A phenylalanine on a helix of the target, a DUF4404 family protein from a Leptospiraceae bacterium, sat in the middle of this binding site, with valine, leucines and polar side chains around it. The binder was a 72-residue minibinder. All structures and outcomes here were computed from predicted models of the interface, and none was measured.

Target sequence: MIQDTISKIEENIKNTQNINDEKKEAILGLINSLKEEVIELSKTNHEDATTVANFTKVSTHEATKSTKDEELLGLSLKGLSQSVTKFEASHPDLVAVVNSICSSLSNSGF

Starting binder: SSSSSASKREELRELERKLREAEEAYDEVERRAAEAEDEEERRELRAEAEDRELEADLIENWYRLTEAELED

Backbone model:
């Protein structure tokens, strides 16, 4: 369920000791914006919305690990970005939030 | 069907194989965790199981994405 997936993402970020509080606050804000966009998308494209939420879960989980697998992180971020490309025209805010998440999670020290 | 569709179906088969392998690795680690008598060893195996689950989740989501792009 999409809201359960988002809650797990938020919990993982709040509980991690691997990123500083400023970065936690920034990414949690992006996750909250994503939640709104994914719930809206789910009204017409439920499976796509589920896939977006699931890629976000994998990406944030891998990005917050103490010992990251850079290959898995890269594949998960590529999957997240690719999961929203067909919605660029119809859901531009969703695509923008996903791009911001991908940029944030790709940065050093995340 | 186009060559793009044939390529995506081949990719789906490979992803399905990789998913089965990842799920088997997860099951093996979970079995070892259930059998572990030492609490520290069990905790380490649960952590490894989490890594195997993450890998399986990633493969499954790539499968779903690729399947959606094929438009079956």
């Amino acid at each position: 369920m999409i809201q359960d997936t988002i809650s797990k993402i938020e919990e993982n970020i709040k509980n991690t000791q691997n990123i500083n509080d400023e970065k936690k606050e920034a990414i949690l804000g992006l996750i909250n914006s994503l939640k709104e966009e994914v719930i809206e998308l789910s009204k017409t494209n439920h499976e796509d919305a589920t896939t977006v939420a699931n890629f976000t879960k994998v990406s944030t989980h891998e990005a917050t690990k103490s010992t990251k697998d850079e290959e898995l992180l890269g594949l998960s971020l590529k999957g997240l970005s690719q999961s929203v490309t067909k919605f660029e025209a119809s859901h531009p805010d969703l695509v923008a939030v996903v791009n911001s998440i991908c940029s944030s999670l790709s940065n050093s020290g995340f | 069907s186009s060559s793009s569709s044939a390529s995506k179906r081949e990719e789906l088969r490979e992803l399905e194989r990789k998913l089965r392998e990842a799920e088997e690795a997860y099951d093996e680690v979970e079995r070892r965790a259930a059998e572990a008598e030492d609490e520290e060893e069990r905790r380490e195996l649960r952590a490894e199981a989490e890594d195997r689950e993450l890998e399986a989740d990633l493969i499954e989501n790539w499968y779903r994405l690729t399947e959606a792009e094929l438009e079956d």

Substitutions always refer to the binder, and each variant was built on the incumbent, the best design up to that point.

## Variant 1: W62N/E69Y

On the binder's second helix, W62 lay against target F55, K78, G79 and Q82 and hydrogen-bonded to the backbone of target L75. Binder E69 hydrogen-bonded to target Q82. Replacing both gave a large predicted loss. The binder could no longer be placed reliably, plausibly because it lacked the broad indole ring, although the tyrosine may have contributed.

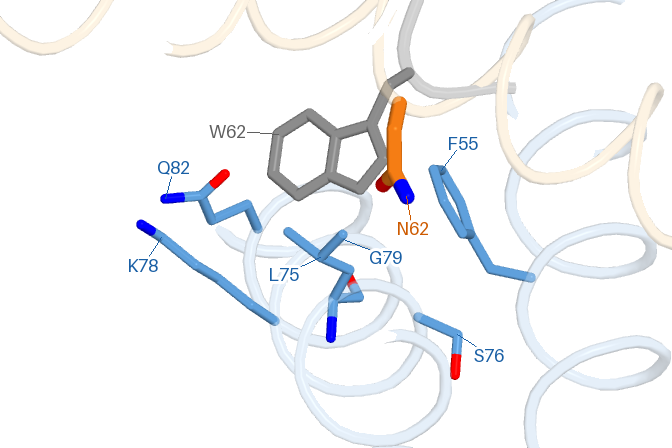
W62N beside target F55, L75, K78, G79 and Q82, with the old side chain gray, the new one orange and target residues blue. Each close-up shows one of several predicted models, with close polar atoms joined by dashes; the description keeps to bonds found in a majority of the models.

## Variant 2: R43A

Binder R43, earlier in the second helix, had no consistent contact with the target. Alanine was computed to be neutral. It made no lasting contact either, as expected away from the interface.

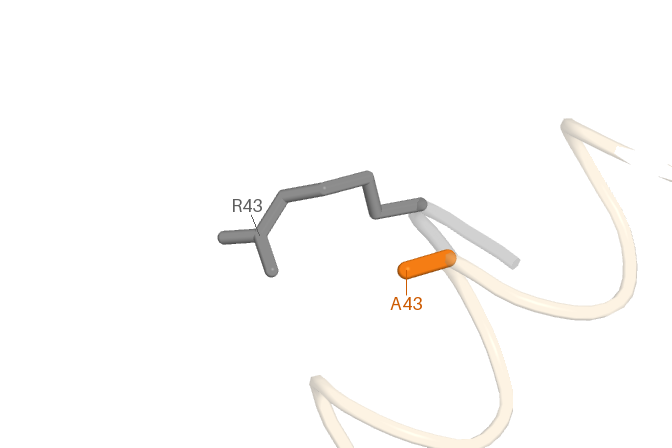
R43A, with no target residue near enough to show.

## Variant 3: L54Q/N61H

Binder L54 rested on target V58, H61 and E62, while binder N61 touched target N54 and F55 and hydrogen-bonded to the former. Predicted affinity was much lower. The glutamine reached only target H61, the histidine kept the packing without the hydrogen bond, and binder E50 let go of target H61. A bulky ring may fit poorly beside target F55, but either substitution could have been responsible.

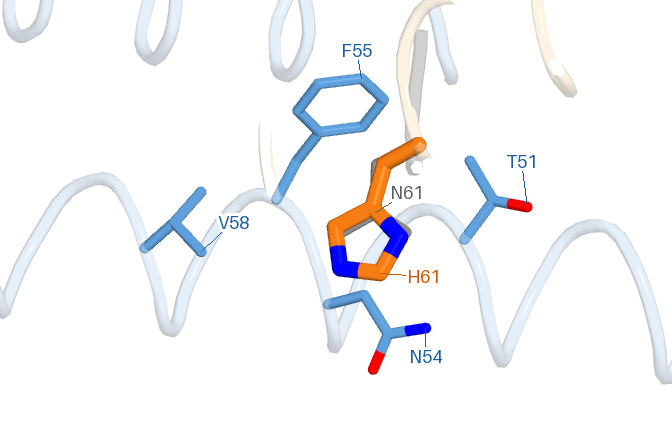
N61H among target T51, N54, F55 and V58.

## Variant 4: D51E

Binder D51, on the second helix, formed a salt bridge with target K65. Lengthening it left predicted affinity about the same. Glutamate kept the bridge and hydrogen-bonded to target H61, but approached the negative charge of target E62. Binder E50 and L58 also lost contact with target H61 and L72, respectively, so gains and costs may have cancelled.

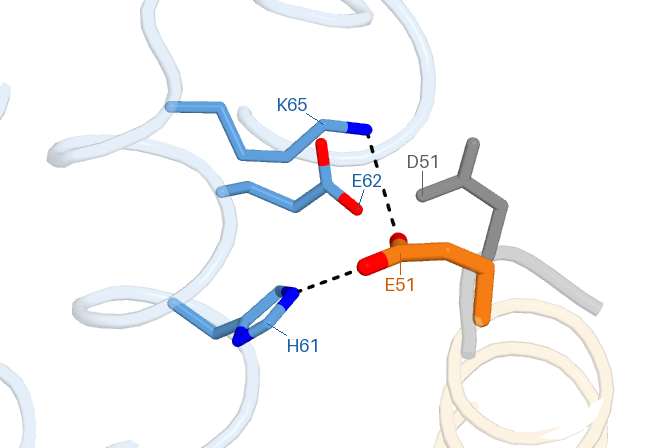
D51E near target H61, E62 and K65.

## Variant 5: L65T

Binder L65, a turn beyond W62, sat against target F55, Q82 and S83. Threonine was computed to be strongly unfavorable. No dependable binding arrangement emerged, suggesting that a shorter, more polar side chain could not replace leucine against the aromatic ring.

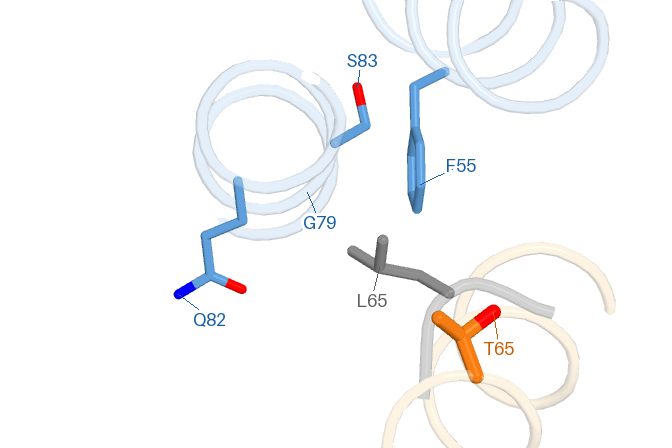
L65T with target F55, G79, Q82 and S83.

## Variant 6: N61S/D72Q

Binder N61 contacted target N54 and F55, whereas D72, in the binder's terminal loop, had no regular partner. The pair gave a predicted gain and became the incumbent. Serine stayed against target F55 but gave up the hydrogen bond to N54, and glutamine only grazed target K86. A smaller residue may have let the helix settle more comfortably, though neither substitution was tested alone.

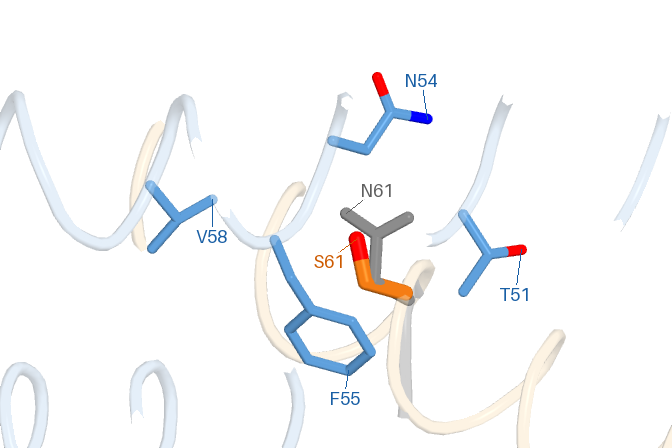
N61S facing target T51, N54, F55 and V58.

## Variant 7: D57L

Binder D57, on the second helix, made a salt bridge with target K57. Leucine was expected to help and was carried forward. It nestled against target N54, K57 and V58, while binder L54 gained contact with target K57 and binder L58 lost target L72. Exposed salt bridges often contribute little in water, so covering the valine and the lysine's hydrocarbon stem was probably worth more.

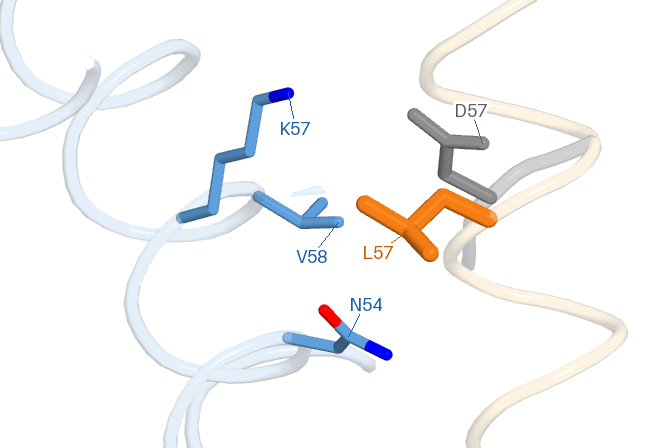
D57L alongside target N54, K57 and V58.

## Variant 8: L57D/S61D

Binder L57 covered target N54, K57 and V58, and binder S61 touched target F55. With aspartate at both positions, predicted affinity was lower. D57 only brushed target K57 and V58, while D61 met target N54 and F55. Losing nonpolar coverage and placing a charge beside the phenyl ring were both plausible costs.

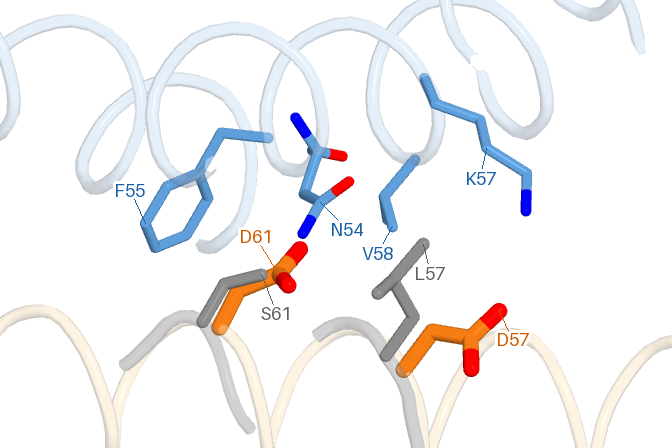
S61D and L57D with target N54, F55, K57 and V58.

## Variant 9: S4E/L54S

Binder S4, on the first helix, had no stable target contact, and binder L54 now leaned on target K57 and H61. The combination was computed to be favorable and became the incumbent. E4 remained off the interface, S54 kept contact with target H61, and binder D51 gained a hydrogen bond to that histidine. Serine may have made room for this bond, but an effect of the added charge could not be excluded.

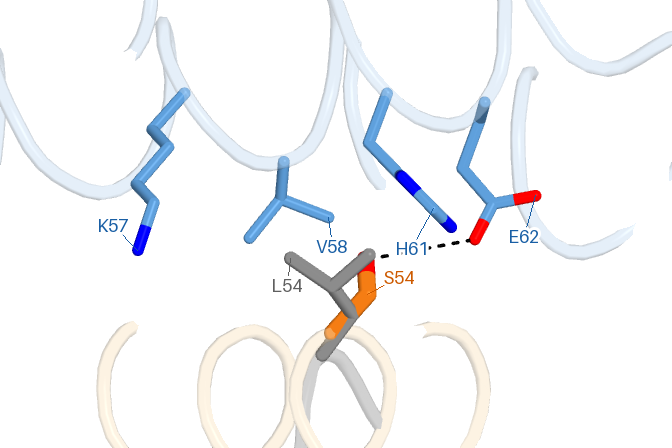
L54S near target K57, V58, H61 and E62.

## Variant 10: L57D/S61D

In the new incumbent, binder L57 still lay across target N54, K57 and V58, with binder S61 against target F55. The two aspartates again gave a predicted loss. This time D57 formed a salt bridge with target K57, and D61 touched target N54 and F55. The ion pair apparently could not repay the cost of putting charges on this partly nonpolar patch.

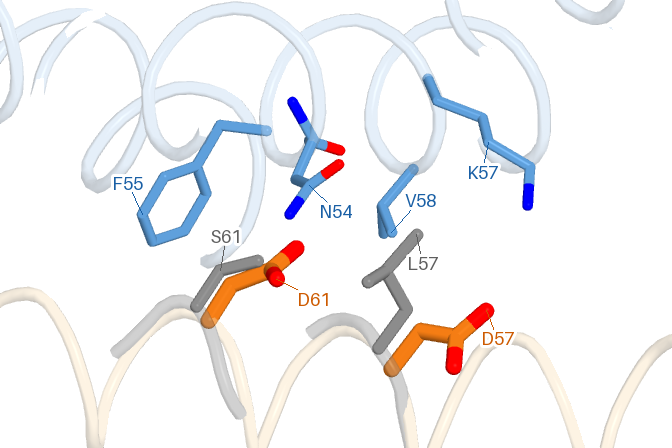
S61D and L57D beside target N54, F55, K57 and V58.

## Variant 11: L58N

Binder L58, central to the contacting helix, sat among target F55, V58, L75 and S76. Asparagine made little predicted difference and was not kept. It touched only target V58 and L72, while binder D51 regained its salt bridge with target K65 and binder E55 came near the like-charged target D69. These contacts did not clearly explain why losing the leucine was tolerated.

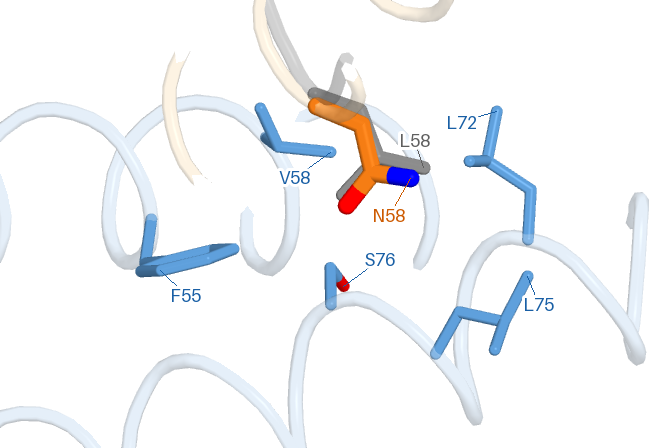
L58N among target F55, V58, L72, L75 and S76.

## Variant 12: S61D

Binder S61, which rested on target F55, was changed alone. Aspartate was expected to hurt. It contacted target N54 and F55 and even hydrogen-bonded to the F55 backbone, while binder L57 lost target K57. Stripping water from a carboxylate probably cost more than the bond returned, and this substitution could account for at least part of the double-aspartate results.

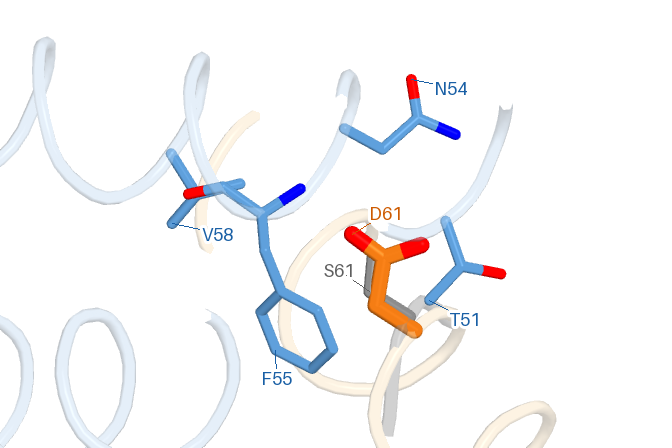
S61D facing target T51, N54, F55 and V58.

## Variant 13: L57I

Binder L57 spanned target N54, K57 and V58. With isoleucine, predicted affinity was essentially unchanged, and leucine stayed. The isomer kept target N54 and V58 but not K57, suggesting that nonpolar coverage mattered more than exact shape.

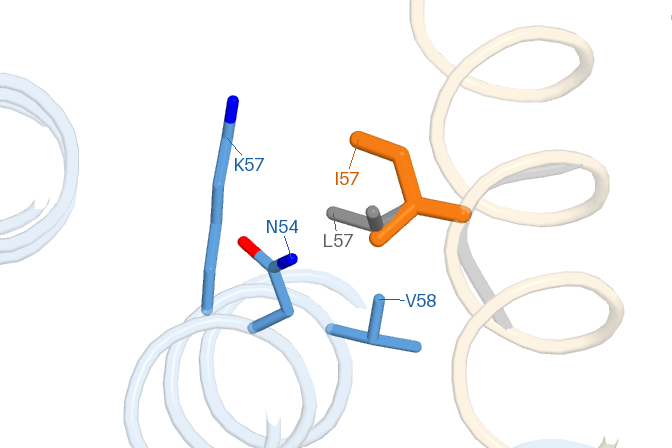
L57I next to target N54, K57 and V58.

## Variant 14: D51L/W62I

Binder D51 hydrogen-bonded to target H61, and binder W62 engaged target F55, K78, G79, Q82 and the L75 backbone. The predicted loss was large. L51 found no steady partner, I62 just skimmed target L75, and the binder shifted, losing contacts at its S54 and L57. Isoleucine has neither the indole's surface nor its hydrogen-bond donor, a likely cause, though the two substitutions were not separated.

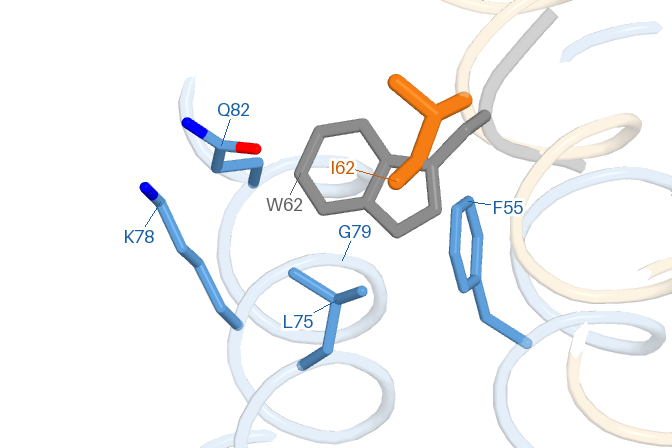
W62I with target F55, L75, K78, G79 and Q82.

## Variant 15: L57E/S61M

Binder L57 contacted target N54, K57 and V58, a turn away from binder S61 on target F55. This pair was computed to be highly unfavorable. Glutamate formed a salt bridge with target K57 and touched V58, while methionine spread over target N54, F55 and V58. Binder W62 gained packing with target L75, but binder L65 lost target S83. Bulk at 61, charge at 57 or both may have disturbed the fit.

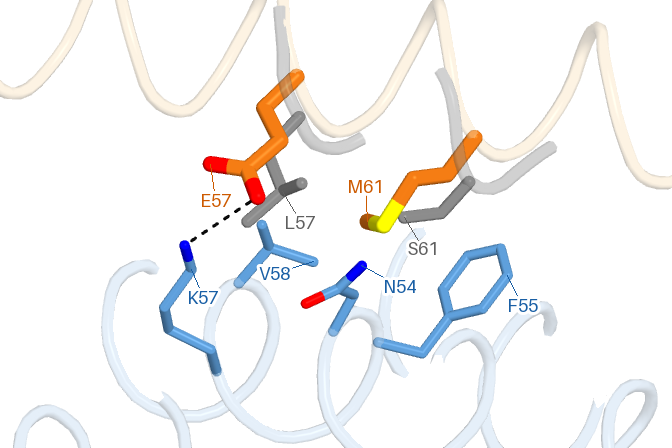
L57E and S61M near target N54, F55, K57 and V58.

## Variant 16: L58S/S61A

Binder L58 touched target F55, V58, L75 and S76, and binder S61 also met target F55. Shrinking both made predicted affinity far lower. S58 reached only target V58, A61 stayed on target F55, and binder W62 lost its hydrogen bond to target L75, although binder D51 regained its bridge to target K65. Since asparagine was tolerated at 58, serine may have been too small to support the tryptophan, but the alanine could also have mattered.

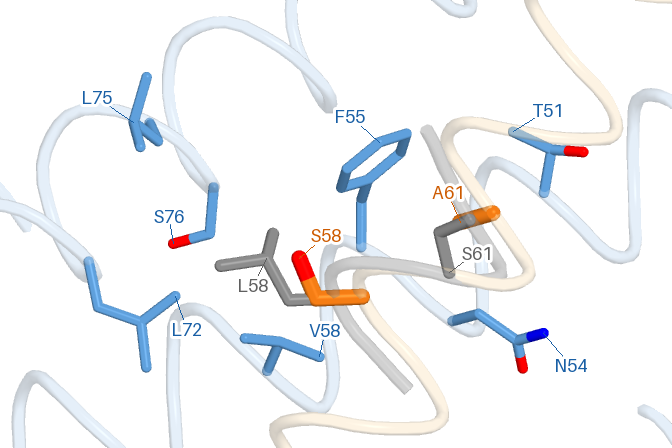
L58S and S61A among target N54, F55, V58, L72, L75 and S76.

## What the target wants

The best design was variant 9, which carried S4E/L54S/D57L/N61S/D72Q. Its interface was modelled with confidence, and it represented a large predicted gain over the start.

Final binder: SSSESASKREELRELERKLREAEEAYDEVERRAAEAEDEEERRELRAEAEDRESEALLIESWYRLTEAELEQ

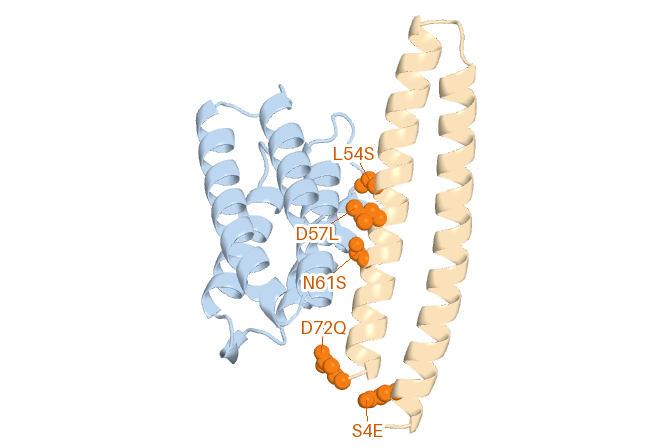
The final complex, with the target pale blue, the binder pale orange and side chains that differ from the start as orange spheres.

The predictions favored a helix that surrounded target F55 with binder positions 58, 61, 62 and 65. Leucine at 65 had direct support from a single substitution. Tryptophan at 62 offered broad packing and a hydrogen bond to the target backbone, although it was only replaced alongside other substitutions. Serine was preferred at 61, while 58 accepted leucine or asparagine.

Beside that core, the predictions favored leucine or isoleucine at binder 57 over a salt bridge. The best design's edges stayed polar, with binder D51 and S54 at target H61 and binder E69 at target Q82. The computed results argued against aspartate at binder 57 or 61 and threonine at 65. Less directly, they also argued against bulk at 61, replacing the tryptophan, or shrinking 58 and 61 together.